Student: The target is the CHY-type domain-containing protein from Debaryomycetaceae: MSDSPKIISTQQVISPDLTLKGQLVDKHSRCIHYHTTIDIIALKYKCCQTYYPCFQCHQELTNHKVEKYNLTDLESIKVVLCGECYNELLFDEYKNNQMKCVYCHHEFNPGCSLHYDLYFDI

The starting minibinder is: GSRKNRERLYALMEKFLKEYPEYKKKFIKFFKKKGINATTARELGENFLKYPQDIPMELFSKFEKFLMKQ

Co-folded model of the target and the binder:
Amino acid sequence: MSDSPKIISTQQVISPDLTLKGQLVDKHSRCIHYHTTIDIIALKYKCCQTYYPCFQCHQELTNHKVEKYNLTDLESIKVVLCGECYNELLFDEYKNNQMKCVYCHHEFNPGCSLHYDLYFDI
Amino acid sequence: GSRKNRERLYALMEKFLKEYPEYKKKFIKFFKKKGINATTARELGENFLKYPQDIPMELFSKFEKFLMKQ
């Protein structure tokens, strides 16, 4: 039995308007880099307007410079994808609900809060 | 806010370099090649956030995984 996850795809079309890209190991936004039970979010990058599970996935799958959404953008643009229920969240909805999805209540990894600056210009 | 999170990250860089002292030289050497004279944990943490795309993936991933476990 393998204890290491394997990449099953580099993209998942969730709906016509919603695509997740990454080194994906399941259908819940877990990637080869982060795949505990609470590693279920993806973040939207301004440079390509696309969701990736983590910074490393974005860097490995793209060749463009990162551009980040700023505070004004974050007031109206949804930038977090819950990999459990596939709802998109505003940054405030993500940050202000005790590290749980506001829709399905699945727990999020709180460790992401230590480096939001990698994802957003805040 | 964001400044509070950055200060926590700088403190965790200091903890990281105490646990993995071989990485201090690796980060210092990398930034020196970029023309950046960063030697303290705070300076290394600041430049980690400023130039994340430039950092070799081995260095980037080691510290990021350390952060995600905290």

Tutor: Every structure and outcome here is a computed prediction, and none is an experimental measurement.

Student: What happens when the binder's leucine 9 changes to phenylalanine and glutamine 53 to arginine?

Tutor: That is a large predicted loss, so the parent stays. Leu9 only grazes the target, but Gln53 hydrogen bonds to target Gln59 and the backbone of His64 and Val66. Arginine may be too long for that spot, though the candidate has no reliable pose to check.

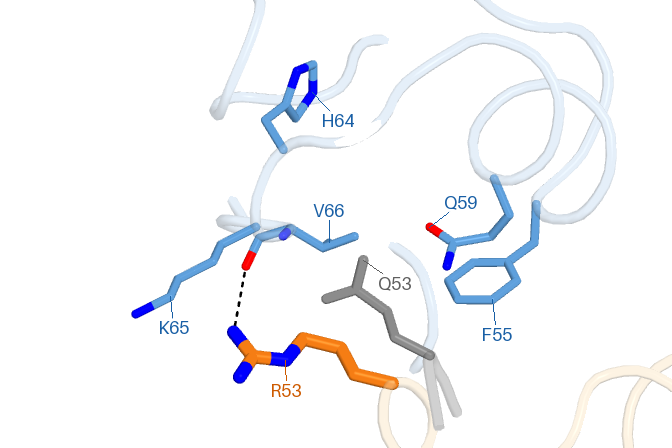
Glutamine 53 to arginine near target Gln59, His64 and Val66, with the old side chain gray, the new one orange and target residues blue. Dashes in these pictures mark polar contacts in a single prediction; the text counts only contacts that most of the models share.

Student: And leucine 9 to lysine with phenylalanine 60 to tryptophan?

Tutor: This candidate is much less likely to bind, by the model, and its placement is uncertain. The parent's Phe60, in helix 4, rests against target Phe55, Gln56 and Leu118. Tryptophan could crowd them, or lysine could bring charge too near target Leu114.

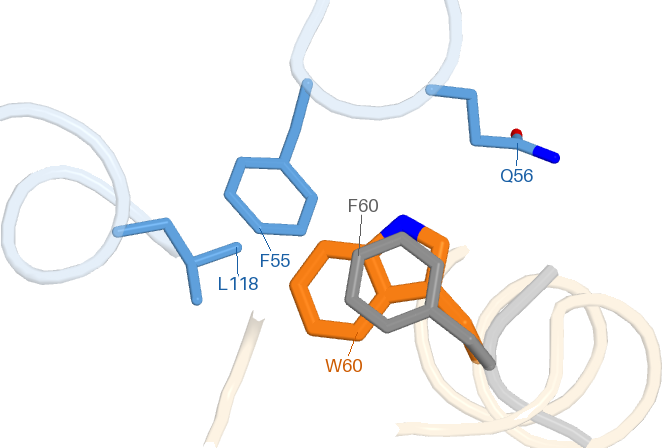
Phenylalanine 60 to tryptophan beside target Phe55, Gln56 and Leu118.

Student: What about glutamate 19 to lysine and asparagine 37 to lysine?

Tutor: The predicted gain is large, and this becomes the parent. Neither position, in helix 1 and a loop respectively, holds a steady target contact before or after. Elsewhere, binder Gln70 reaches target Leu114, and Ser2 loses its hydrogen bond to target Asp117. Added positive charge might help, but the contacts do not explain the gain.

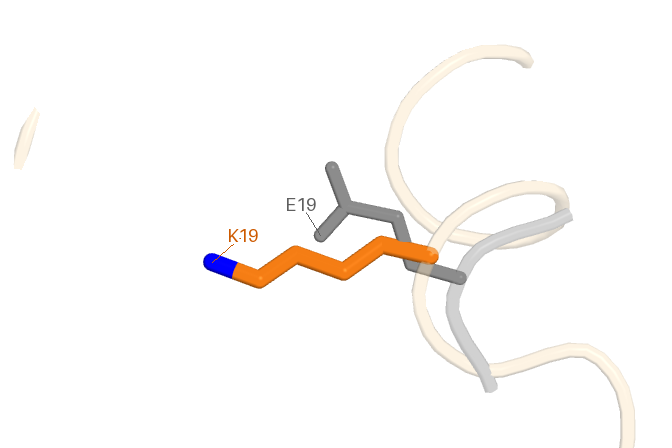
Glutamate 19 to lysine, with no target residue near enough to draw.

Student: How does proline 52 to leucine fare with phenylalanine 60 to tyrosine?

Tutor: The predicted effect is strongly negative. Both original residues touch target Phe55 and Leu118, whereas Leu52 keeps only Leu118 and Tyr60 only Phe55. Binder Asn5 and Gln53 also lose hydrogen bonds to the target backbone. The larger side chains probably disturb a close fit.

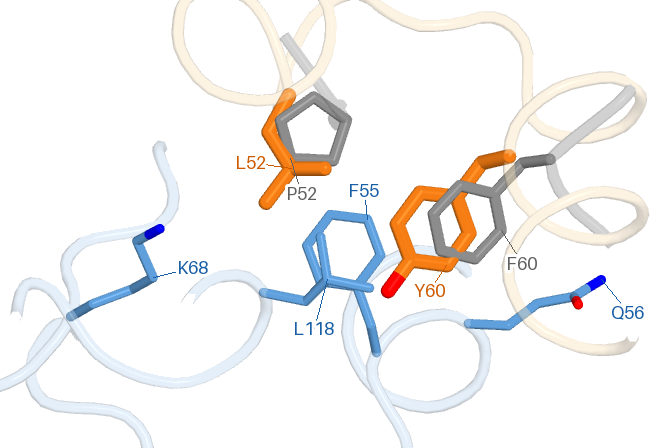
Phenylalanine 60 to tyrosine and proline 52 to leucine around target Phe55, Gln56 and Leu118.

Student: Suppose glutamine 53 and glutamate 64 both change to tyrosine?

Tutor: That makes a far poorer predicted binder, with no dependable pose. The parent's Glu64 hydrogen bonds to target Tyr34, Gln56 and His115, while its Gln53 binds the target backbone. Bulky rings probably cannot reproduce those polar arrangements.

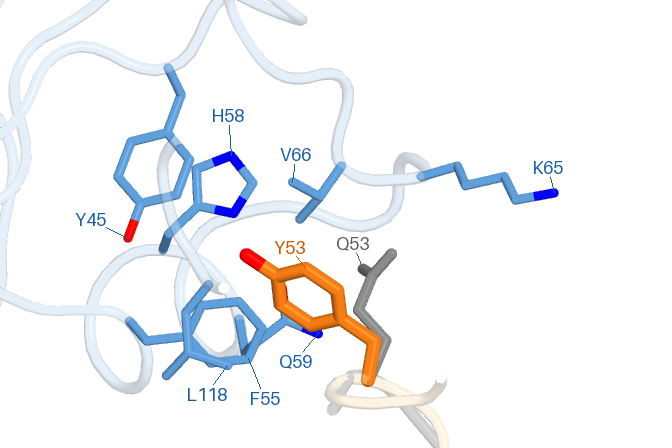
Glutamine 53 to tyrosine, overlaid on the parent's pose near target Phe55, Gln59, Lys65 and Val66.

Student: What of asparagine 5 to histidine and glutamate 64 to glutamine?

Tutor: The pair brings a large predicted loss. His5 leans on target Tyr116, giving up asparagine's hydrogen bond to the backbone of target Ser113. Gln64 still bonds to target Tyr34 and His115 but trades Gln56 for Tyr119, and binder Phe60 leaves Gln56 too. Glutamate's charge may matter, though the changes cannot be separated.

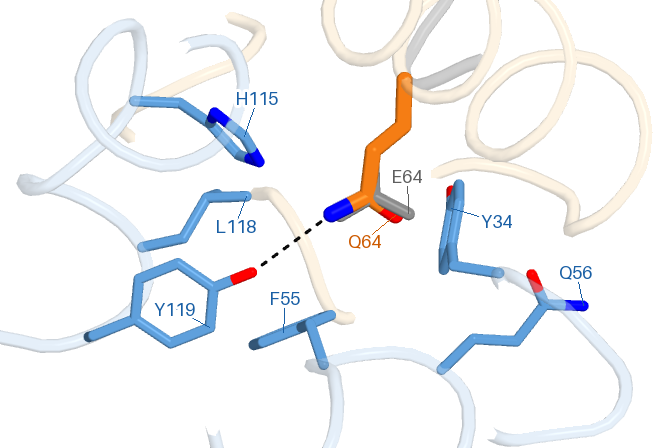
Glutamate 64 to glutamine among target Tyr34, Gln56, His115 and Tyr119.

Student: And arginine 8 to methionine with proline 52 to alanine?

Tutor: This is a better predicted binder and replaces the parent. Met8 lies against target Leu114 as arginine did, and an uncharged, greasy side chain plausibly suits that leucine better. Ala52, in helix 3, keeps target Phe55 but loses Leu118. Either change could be responsible.

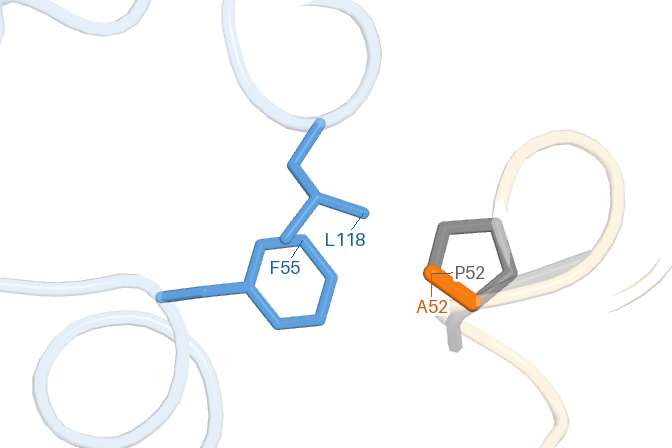
Proline 52 to alanine beside target Phe55 and Leu118.

Student: What if glutamine 53 and phenylalanine 60 both change to leucine?

Tutor: By the model, binding becomes far less likely, and no trustworthy pose emerges. Leucine's side chain cannot make Gln53's hydrogen bonds to the backbone of target His64 and Val66. It may also cover target Phe55 and Leu118 less well than Phe60's ring.

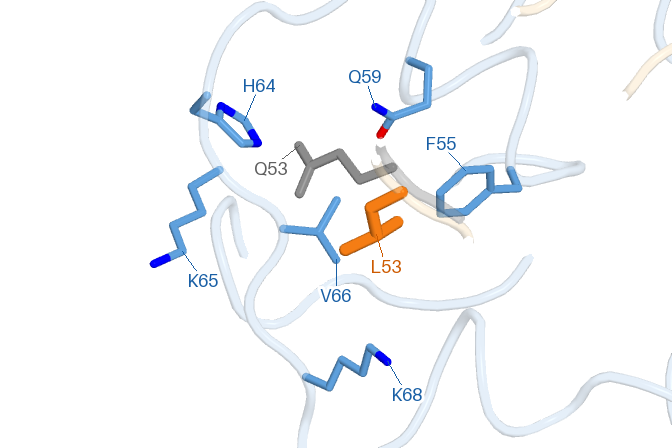
Glutamine 53 to leucine, overlaid on the parent's pose near target His64, Lys65 and Val66.

Student: How about phenylalanine 60 to leucine, leucine 67 to phenylalanine and methionine 68 to leucine?

Tutor: The predicted effect is heavily negative, and the pose is unresolved. Besides Phe60, the parent uses Leu67 against target Leu114 and His115, and Met68 across target Tyr34, Asn109, Gly111 and Cys112. All the replacements are hydrophobic, so shape probably matters along helix 4.

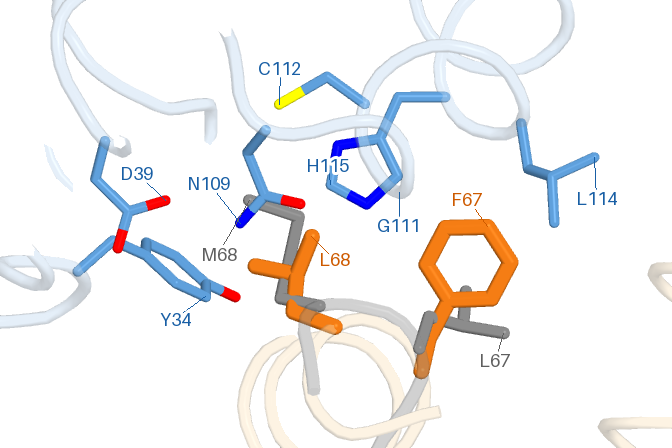
Methionine 68 to leucine and leucine 67 to phenylalanine near target Tyr34, Gly111, Leu114 and His115.

Student: Then arginine 6 to glutamate with phenylalanine 60 to lysine?

Tutor: A large predicted loss follows, without a settled pose. The parent's Arg6 forms a salt bridge with target Asp117 and a hydrogen bond to the backbone of target Ile122. Glutamate would likely repel that aspartate, while Lys60 would put charge on a largely hydrophobic patch.

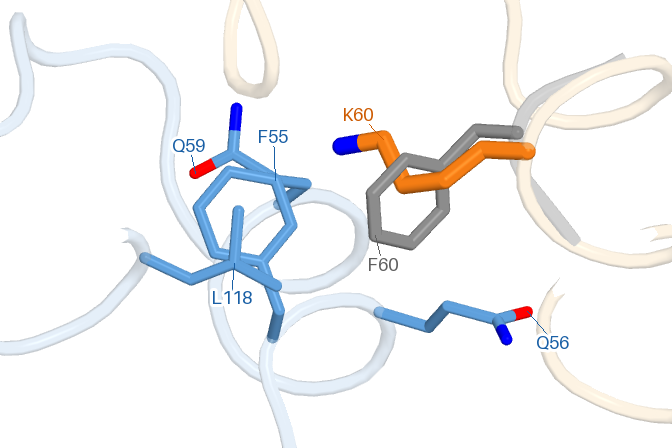
Phenylalanine 60 to lysine, overlaid on the parent's pose near target Phe55, Gln56 and Leu118.

Student: What comes of glutamate 58 to lysine, lysine 65 to arginine and leucine 67 to isoleucine?

Tutor: The predicted effect is positive, and all three carry forward. Position 58 has no steady target contact either way. Binder Lys65 rested on target Tyr34, and Arg65 now hydrogen bonds to it through the backbone. Ile67 keeps target Leu114 and swaps His115 for Gly111, while binder Ala52 gains target Leu118 and Leu12 leaves Leu114. Helix 4 may sit better, but no single change can take the credit.

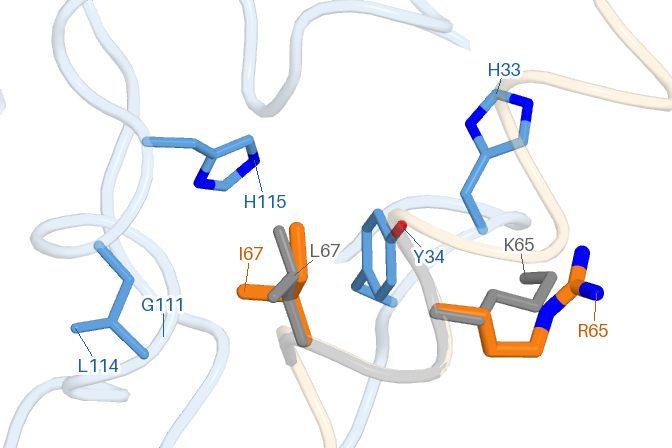
Leucine 67 to isoleucine and lysine 65 to arginine near target Tyr34, Gly111 and Leu114.

Student: And glutamine 53 to asparagine with arginine 65 to tyrosine?

Tutor: It is a poorer predicted binder. Asn53 keeps the bond to target Val66's backbone but loses His64, perhaps because it is shorter. Tyr65 only brushes target Tyr34, and Ala52 loses target Leu118. A new salt bridge from binder Asp54 to target Lys65 apparently does not compensate.

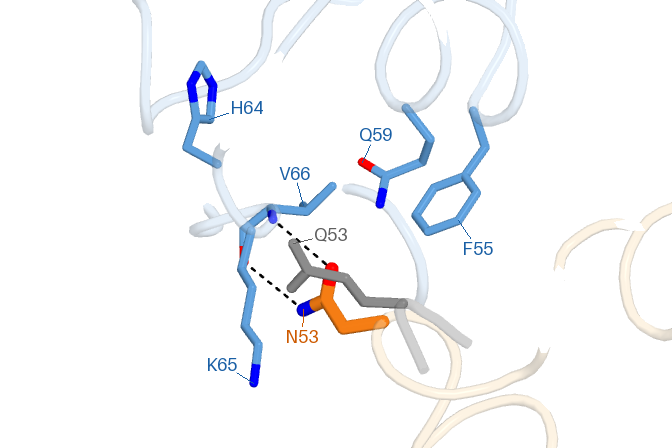
Glutamine 53 to asparagine beside target His64, Lys65 and Val66.

Student: What about arginine 65 to tyrosine with isoleucine 67 to serine?

Tutor: The model makes this much less likely to bind. Tyr65 lies against target His33 and Tyr34 but lacks the backbone hydrogen bond. Ser67 trades packing on target Gly111 and Leu114 for a bond to His115, which binder Glu64 stops bonding to. Losing hydrophobic cover probably costs more than the new bond returns.

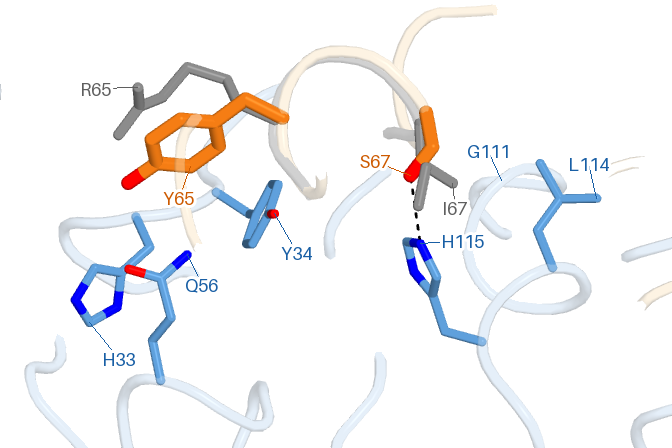
Isoleucine 67 to serine and arginine 65 to tyrosine near target His33, Tyr34, Leu114 and His115.

Student: How do serine 2 to glutamate, leucine 12 to tyrosine and glutamate 64 to leucine fare?

Tutor: They give a far poorer predicted binder that cannot be placed reliably. The parent's Ser2 and Leu12 have little contact with the target. That makes Leu64 the likeliest cause, since its side chain cannot hydrogen bond to target Tyr34, Gln56 or His115.

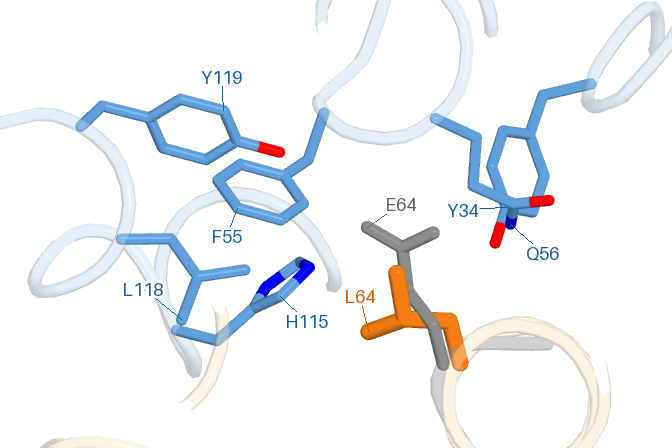
Glutamate 64 to leucine, overlaid on the parent's pose among target Tyr34, Gln56 and His115.

Student: And serine 2 to arginine, leucine 9 to histidine and serine 61 to leucine?

Tutor: The predicted loss is large, and the pose is unclear. In the parent, Ser2 has no steady partner, Ser61 grazes target Gln56, and Leu9 now sits against target Leu114. A polar histidine may spoil that leucine pairing, though the other changes could contribute.

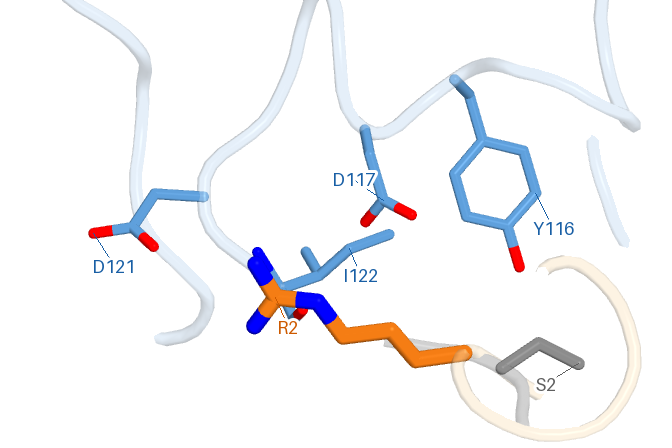
Serine 2 to arginine, overlaid on the parent's pose near target Asp117, Asp121 and Ile122.

Student: What about alanine 52 to proline and methionine 68 to phenylalanine?

Tutor: The predicted effect is sharply negative. Pro52 touches target Phe55 and Leu118 just as alanine does. Phe68 keeps methionine's neighbors and adds target His115, but loses the backbone hydrogen bond to target Asn109. Earlier parents tolerate proline, so I suspect the rigid ring at 68.

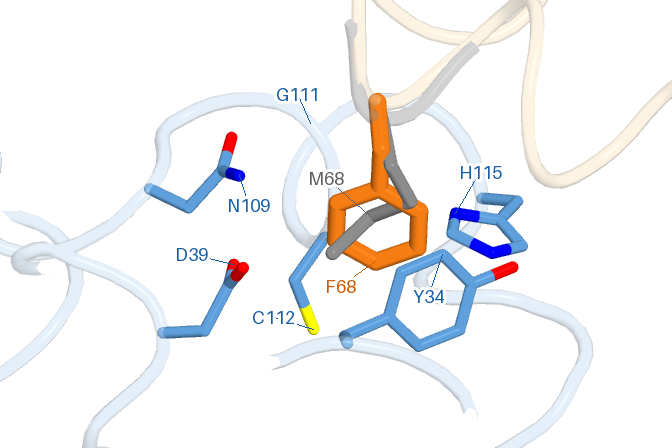
Methionine 68 to phenylalanine near target Tyr34, Asn109, Cys112 and His115.

Student: Which design is best overall?

Tutor: It is the parent carrying Met8, Lys19, Lys37, Ala52, Lys58, Arg65 and Ile67, a far better predicted binder than the start, with a confidently modelled interface: GSRKNREMLYALMEKFLKKYPEYKKKFIKFFKKKGIKATTARELGENFLKYAQDIPMKLFSKFERFIMKQ

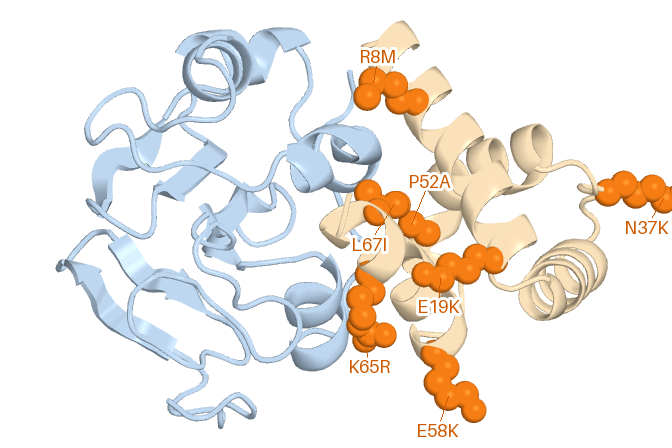
The final complex, with the target pale blue, the binder pale orange and side chains that differ from the start as orange spheres.

Student: So what does this target want from a binder?

Tutor: The predictions favor closely fitted hydrophobic side chains: Phe60 and a small residue at 52 against target Phe55 and Leu118, Met8, Leu9 and Ile67 around target Leu114, and flexible Met68 by target Tyr34 and Cys112.

They also favor precise polar partners: Glu64 for target Tyr34, Gln56 and His115, Arg65 beside target Tyr34, Gln53 for the backbone of target His64 and Val66, Asn5 for that of target Ser113, and Arg6 for target Asp117. Lysines away from the interface appear in improved candidates, for unclear reasons.

They disfavor replacing Gln53, Phe60 or Glu64, even with close relatives, and putting rings or polar residues at 9 or 67. Since changes always come in groups, each preference is an inference.